The starting design is a nanobody against an acyl carrier protein from Tistrella, and it sits on a largely helical face of the target. All structures and outcomes here are computed, with each effect judged by comparing predicted interfaces rather than by experiment.

Target: MTTTETWQRAISDWIVENYRRRHGGDPGPVDLDTDIIESRILDSLSIMNFVAFLEELVEREIDIAKIDIENMRTIRRIRDGVLGEVA

Starting design: QVKLEESGGGSVQTGGSLRLTCAASGRTDRIYGMGWFRQAPGKEREFVSGIRWRRGSTGYADSVKGRFTISRDNAKNTVDLQMNSLKPEDTAIYYCAAQTFPGAFGLEEDYDYWGQGTQVTVSS

Predicted complex (target, then binder):
């Protein structure tokens, strides 16, 4: 499994567990292109927690003020747009 | 289970220093982050400082930046809070807390385990 595939799985697992902690149930299938913002799977109150998780995952600080919100909509865009600079 | 035990509290004069230690035991492999919160009499508990367990990156409340330093020792499973240039406003019960799910530092509901607290008193 490549580093990219490892991050993709970790992101999906975090999103599902965060949803479970906040809402008490599963969000349904979350694939690489699911819009997690529009669907409310990742709500605005969880964004700071999600960035903290991403920093742990990639082992570096991420400046939230520089994140383009459009790169938060899908796991693919997070992987390629937010985290791609680390690879 | 994670168990947390604070030590190092006490009384000092304004301008003095104290070092708090939080010792973690039990399932410490589940810890993602540690934090310090404090509660003054008649006030809500507030965030003081946090640290990522593995990366060591830190966060601070504005009121303590430049005066307090959080550090951790993963081999000893401890987190320290070095408190310098203490002011009477720093008087509070200080609580150690642990996160077992990755999240931001500043919200107490994101911490799953808590110590019993240690008193810090700063006299003028």
């Amino acid at each position: 499994m490549t580093t990219t595939e490892t991050w993709q799985r970790a992101i999906s697992d975090w999103i599902v567990e965060n949803y479970r902690r906040r809402h008490g149930g599963d969000p349904g299938p979350v694939d690489l292109d699911t819009d997690i913002i529009e669907s409310r799977i990742l709500d605005s109150l969880s964004i700071m927690n999600f960035v903290a998780f991403l920093e742990e995952l990639v082992e570096r600080e991420i400046d939230i003020a520089k994140i383009d919100i459009e790169n938060m909509r899908t796991i693919r865009r997070i992987r390629d747009g937010v985290l791609g600079e680390v690879a | 289970q994670v168990k947390l035990e604070e030590s190092g509290g006490g009384s000092v004069q304004t301008g003095g220093s104290l070092r708090l230690t939080c010792a973690a035991s039990g399932r410490t492999d589940r810890i993602y982050g540690m934090g310090w919160f404090r509660q003054a009499p008649g006030k809500e508990r507030e965030f003081v400082s946090g640290i990522r367990w593995r990366r060591g990156s830190t966060g601070y409340a504005d009121s303590v930046k430049g005066r307090f330093t959080i550090s951790r020792d993963n081999a000893k499973n401890t987190v320290d809070l070095q408190m310098n240039s203490l002011k009477p406003e720093d008087t509070a019960i200080y609580y150690c807390a642990a996160q077992t799910f990755p999240g931001a530092f500043g919200l107490e509901e994101d911490y799953d385990y808590w110590g019993q607290g240690t008193q810090v008193t700063v006299s003028s």

Numbering is sequential along each chain, with no antibody scheme. In CDR3, F101, P102 and A104 lie against the target's W14, E17, N18, R21, M48, N49 and F53, while D110 hydrogen-bonds to N49 and D112 pairs with R21. In CDR2, R54 and R55 meet the target's acidic E59 and E56.

## Variant 1: G103->A

The binder's G103, in CDR3, only grazes the target's N49 and A52. Given G103->A, the variant is expected to bind better than the starting design. The new methyl rests on N49, probably filling a small gap and steadying the loop. This becomes the working design.

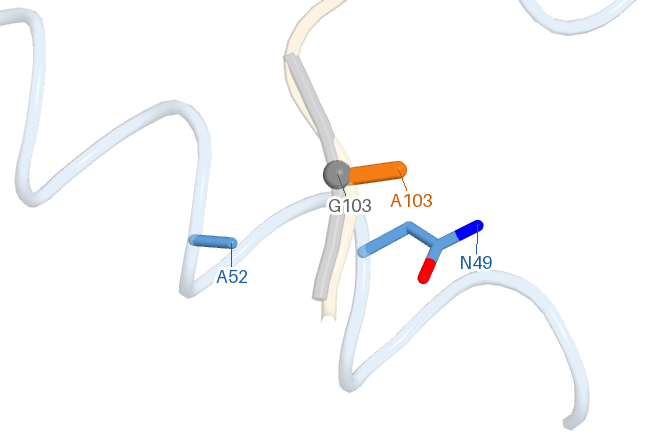
G103->A beside N49 and A52, with the old side chain gray, the new one orange and target residues blue. The close-ups each come from a single predicted structure, whose polar contacts are dashed; the discussion ignores those that don't recur across predictions.

## Variant 2: W53->R, A104->V

W53 in CDR2 has no lasting target contact; A104 lies against M48 and N49 and hydrogen-bonds to N49 through the backbone. With both mutations introduced, predicted affinity holds about steady. V104 keeps alanine's contacts and R53 finds no partner, so the interface changes little. Neither is kept.

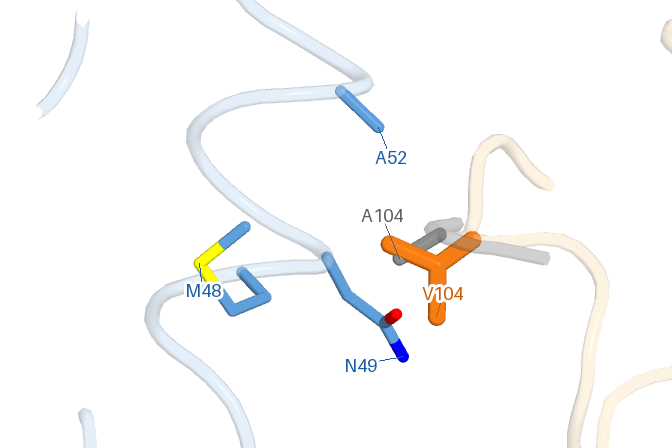
A104->V with target M48, N49 and A52.

## Variant 3: R54->L, F101->Y, P102->I

R54 forms a salt bridge with E59, F101 covers W14, E17, N18 and R21, and P102 sits on W14 and F53. Mutated at all three, the binder is modelled to hold the target far less firmly. L54 loses the bridge, Y101 retains only R21, and I102 shifts toward A52 and E56. Lost packing around W14 may matter, but no mutation is isolated.

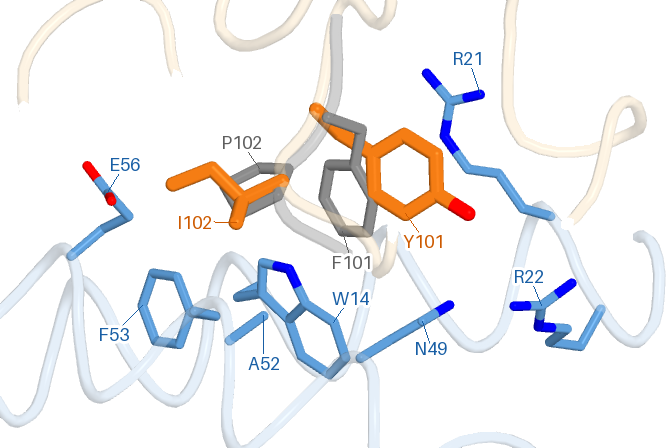
F101->Y and P102->I near target W14, R21 and F53.

## Variant 4: R55->G, P102->F, A104->T

R55 bridges to E55 and E56, P102 rests on W14 and F53, and A104 on M48 and N49. The calculations indicate that this trio disfavors complex formation. G55 loses its contacts, F102 leans toward A52 and E56, and T104 adds a hydrogen bond to N49 but leaves M48. R54's bridge also disappears, so weaker charge pairing is one plausible cause.

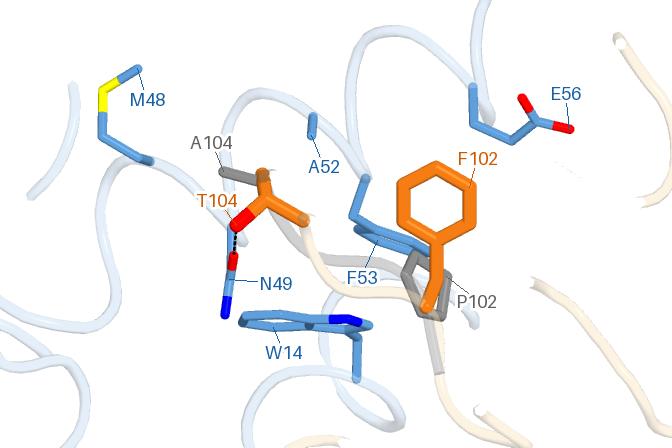
P102->F and A104->T among target W14, M48, N49 and F53.

## Variant 5: S57->R, D110->W

S57 in CDR2 brushes E61, and D110 hydrogen-bonds to N49. Predicted affinity for this variant is sharply down. R57 gains bridges to E55 and E61, and W110 lies on R21 and R22, but the D110 hydrogen bond, R54's bridge and A104's contact with M48 all go. The new contacts apparently fail to compensate.

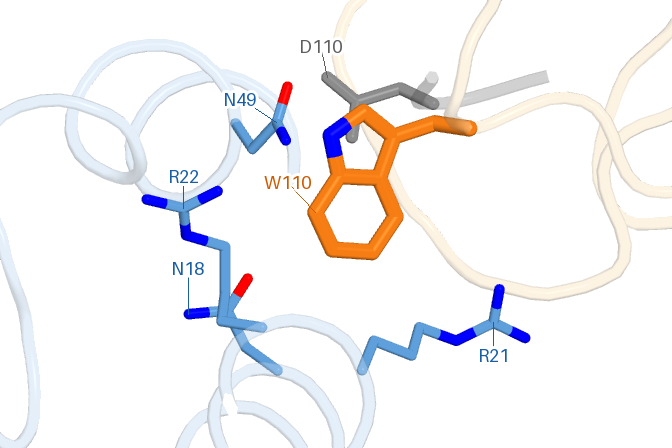
D110->W near target R21, R22 and N49.

## Variant 6: R55->G, A104->G

These mutations remove side chains that meet E55, E56 and E59 (R55) and M48 and N49 (A104). Given both, the variant is expected to fall far short of the working design. The model cannot place it reliably, so its contacts are unknown. Two glycines may both remove anchors and loosen the loops.

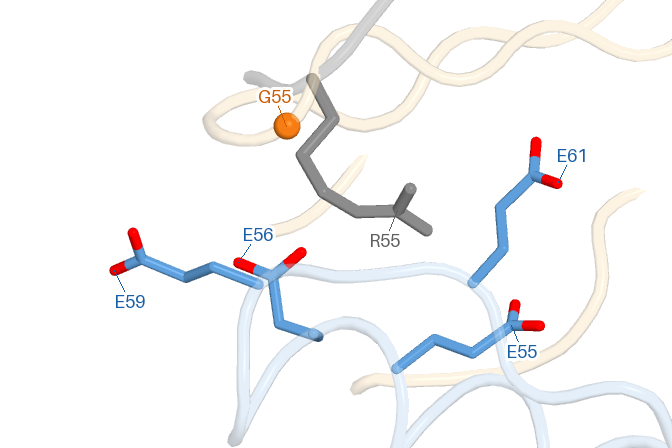
R55->G with target E55, E56 and E59.

## Variant 7: R52->T, A104->I, D110->E

R52 in CDR2 skims A52 and E56 of the target, A104 touches M48 and N49, and D110 bonds to N49. With these mutations introduced, predicted affinity falls. T52 hydrogen-bonds to E56 and E110 adds a bridge to R22, while I104 keeps its backbone bond but packs only against M48. The contacts don't clearly explain the drop.

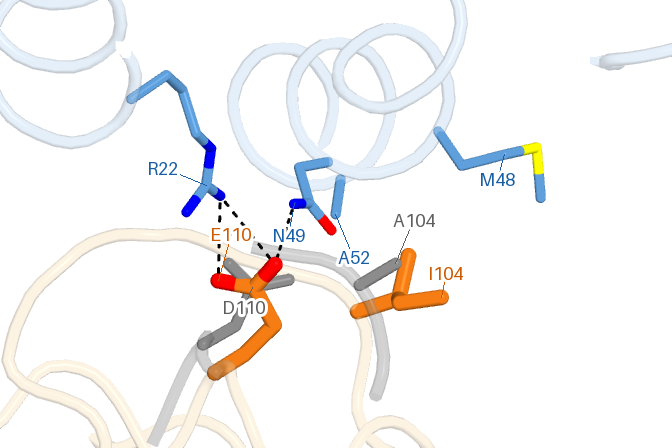
A104->I and D110->E near target R22, M48 and N49.

## Variant 8: R52->F, D110->Y

Aromatic rings replace R52, lightly touching the target's A52 and E56, and D110, bonded to N49. The binder is predicted to grip much less firmly. F52 settles on A52 and E56, Y110 hydrogen-bonds to N18 and lies against R21 and N49, and A104 leaves M48. Losing a positive charge near E56 could be the cost.

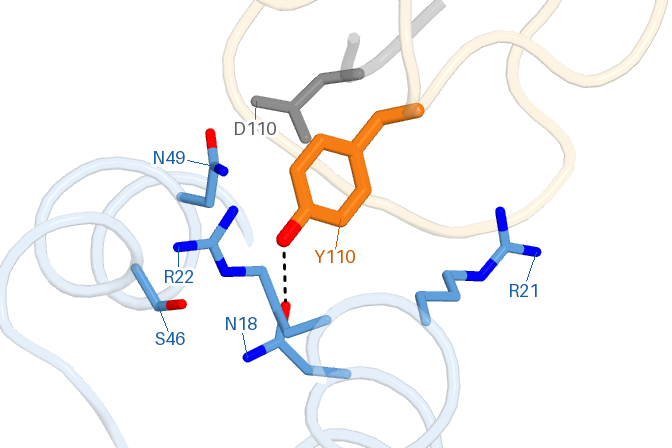
D110->Y with target N18, R21 and N49.

## Variant 9: L107->A, D110->Y

L107 in CDR3 makes no persistent target contact, while D110 has its bond to N49. The calculations suggest that this pair favors complex formation. Y110 makes the same contacts as in variant 8 and A107 just reaches N49, although packing between P102 and W14 and between A104 and M48 is lost. Tyrosine's different fortunes suggest that R52->F hurt earlier, that L107->A helps here, or both. Both mutations join the working design.

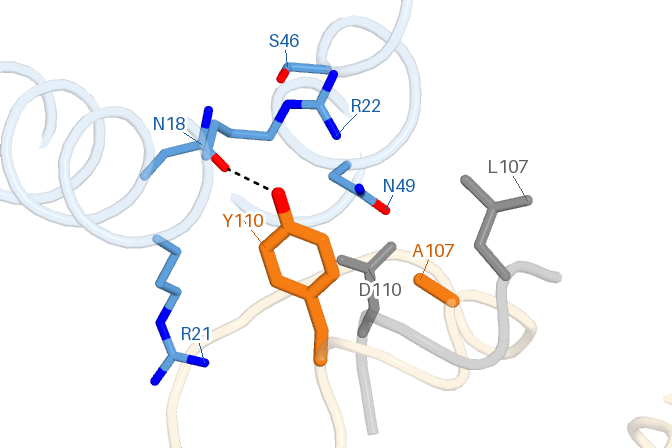
D110->Y and L107->A near target N18, R21 and N49.

## Variant 10: D112->F

D112 forms a salt bridge with the target's R21. Mutating it to phenylalanine sends predicted affinity steeply down. The ring hardly reaches R21, and since this is the only mutation, the lost charge pair is the likely reason.

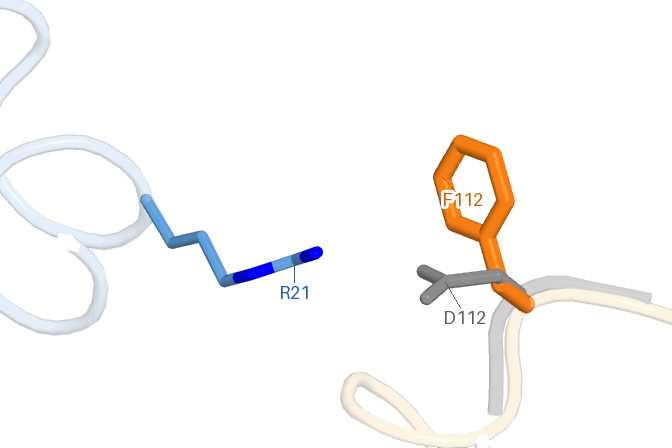
D112->F beside target R21.

## Variant 11: R55->G, F101->Y, A107->G

R55 bridges to E56, F101 spans W14, E17, N18 and R21, and A107 grazes N49. Given these mutations, the variant is expected to bind far more weakly than the working design. No trustworthy placement emerges, so blame can't be assigned, though R55->G and F101->Y have each appeared only in losing variants.

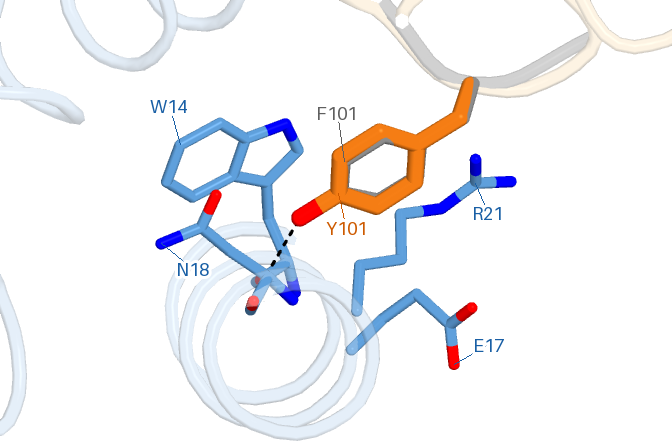
F101->Y with target W14, E17, N18 and R21.

## Variant 12: R52->Y

In the current working design, R52 lies against E56 and forms a salt bridge with it. With tyrosine introduced, computed affinity drops. Y52 makes only glancing contact with the target's A52 and E56. As with threonine and phenylalanine earlier, a neutral side chain seems a poor match for this acidic spot.

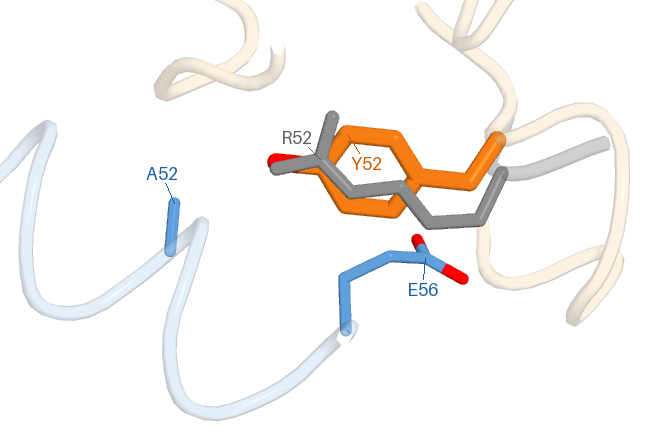
R52->Y near target A52 and E56.

## Variant 13: Y110->S

Y110 hydrogen-bonds to N18 and rests on R21 and N49. With serine there, the binder is modelled to hold on less firmly. S110 scarcely touches R21, and P102 regaining W14 doesn't make up for it. Serine keeps a hydroxyl but probably lacks the reach and surface that tyrosine supplies.

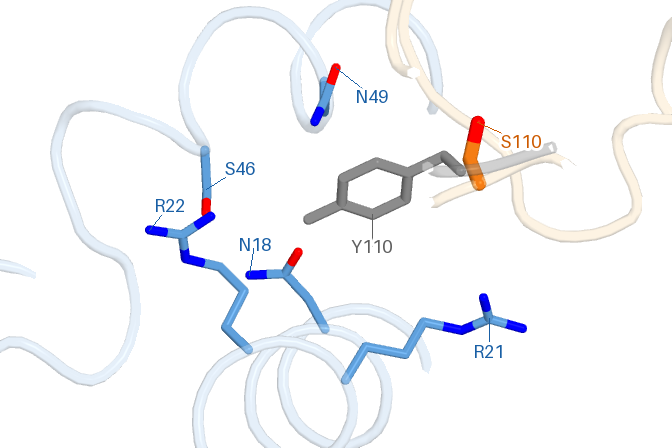
Y110->S with target N18, R21 and N49.

## Variant 14: Y32->D, F101->M, Y110->F

Y32 in CDR1 brushes E56, F101 covers the W14 patch, and Y110 bonds to N18. By calculation, these mutations disfavor the complex. M101 keeps all of phenylalanine's partners, but F110 packs without the hydrogen bond, D32 has no steady contact, and R54's bridge goes, while the binder's E109 gains one to R22. The missing hydroxyl or an extra acid near E56 could be responsible.

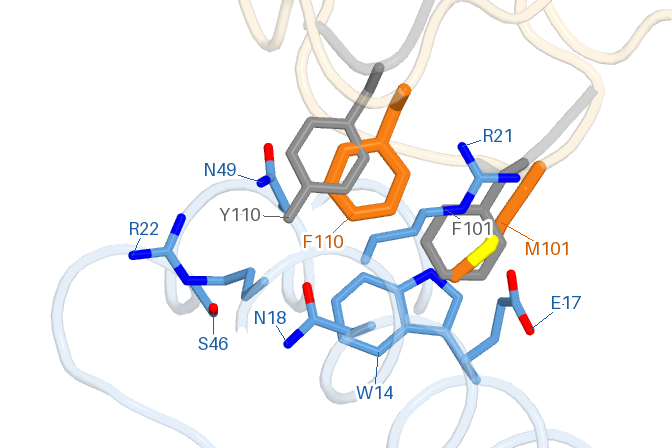
F101->M and Y110->F near target W14, N18, R21 and N49.

## Variant 15: D29->S, A104->V, Y110->D

D29 in CDR1 has no regular partner, A104 now makes just its backbone bond to N49, and Y110 engages N18, R21 and N49. Predicted affinity goes down. V104 restores packing on M48 and N49 and S29 stays uninvolved, but D110 bonds only to N49. Giving up tyrosine is the likeliest cost, in line with variant 13.

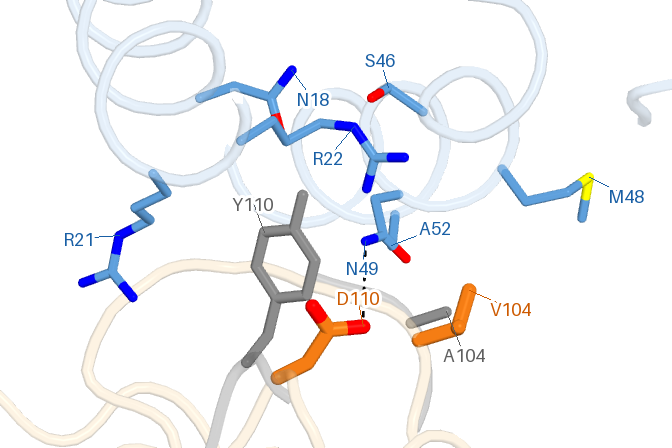
Y110->D and A104->V near target N18, R21, M48 and N49.

## Variant 16: I31->T, A104->V

I31 in CDR1 has no stable target contact, and A104 holds N49 through the backbone. Given this pair, the variant is expected to trail the working design. V104 again lies on M48 and N49, P102 regains W14, and T31 finds no partner. The contacts don't account for the loss.

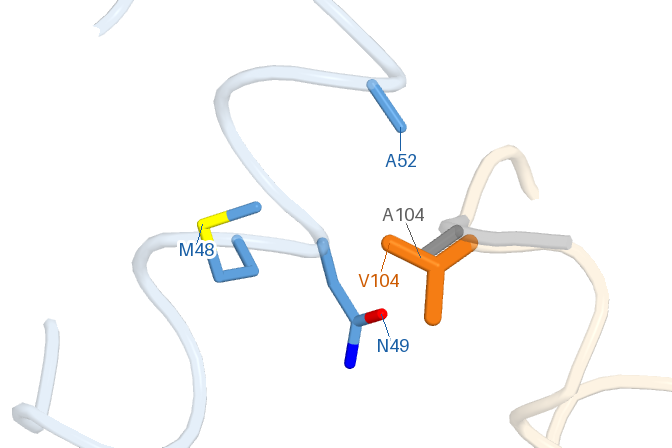
A104->V beside target M48, N49 and A52.

## Variant 17: R55->F

R55 rests on E55 and E59 and bridges to E56. With phenylalanine introduced, predicted affinity declines. F55 touches all three glutamates and R54 picks up a bridge to E56, but R52 stops packing there. Bulk apparently cannot replace positive charge against this acidic cluster.

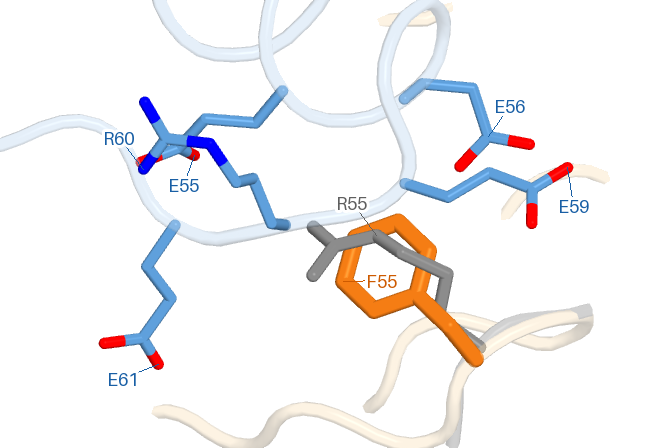
R55->F among target E55, E56 and E59.

## Variant 18: G33->A, A104->V, G106->A

G33 in CDR1 and G106 in CDR3 lack steady target contacts, while A104 has its backbone bond to N49. With all three mutated, the binder is predicted to hold the target more firmly. V104 packs against M48 and N49, and Y32 settles on E56. Neither new alanine engages the target, but they may stiffen the loops. Earlier valine variants never won, so credit goes to the combination, which is kept.

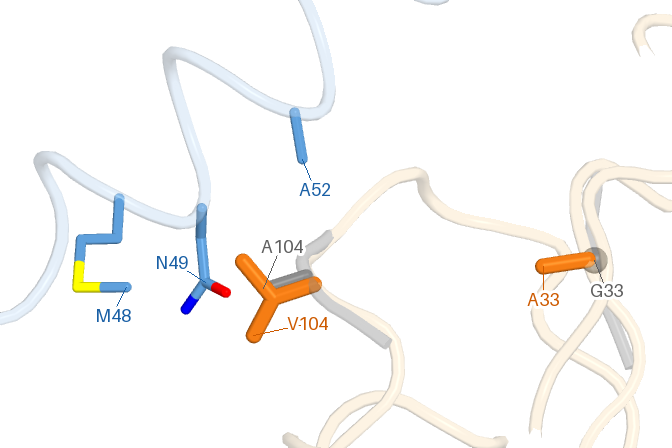
A104->V and G33->A, with target M48, N49 and A52.

## What this target wants

The best design overall carries G33->A, G103->A, A104->V, G106->A, L107->A and D110->Y. It is predicted to bind far better than the start, with a confidently modelled interface.

Final design: QVKLEESGGGSVQTGGSLRLTCAASGRTDRIYAMGWFRQAPGKEREFVSGIRWRRGSTGYADSVKGRFTISRDNAKNTVDLQMNSLKPEDTAIYYCAAQTFPAVFAAEEYYDYWGQGTQVTVSS

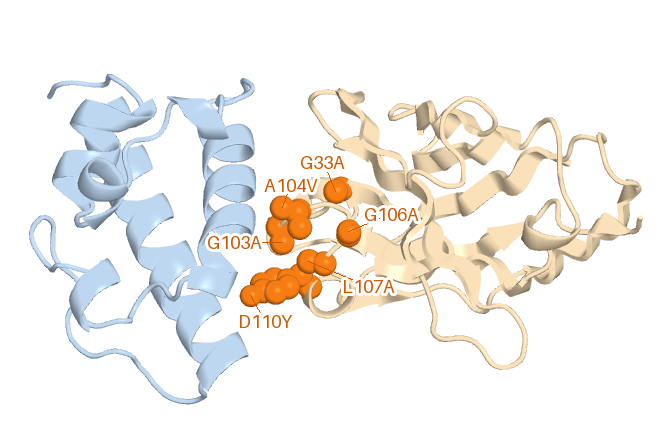
The final complex, with the target pale blue, the binder pale orange and side chains that differ from the start as orange spheres.

The predictions favor a CDR3 with phenylalanine at 101 over the target's W14, E17, N18 and R21, and proline at 102 against F53, with a backbone bond to W14, though both positions were only varied alongside others. Compact nonpolar side chains suit the M48 and N49 surface: alanine at 103 and, in the final combination, valine at 104. Tyrosine at 110 offers both a ring for R21 and a hydroxyl for N18.

They also favor matched charges: aspartate at 112 for the target's R21, and arginines at 52 and 55 for E56, where the binder's Y32 also rests. They weigh against swapping those charges for aromatics, shrinking Y110, or putting glycine into the contacting loops. Extra contacts alone are a poor guide, since several variants gain them and still lose predicted affinity.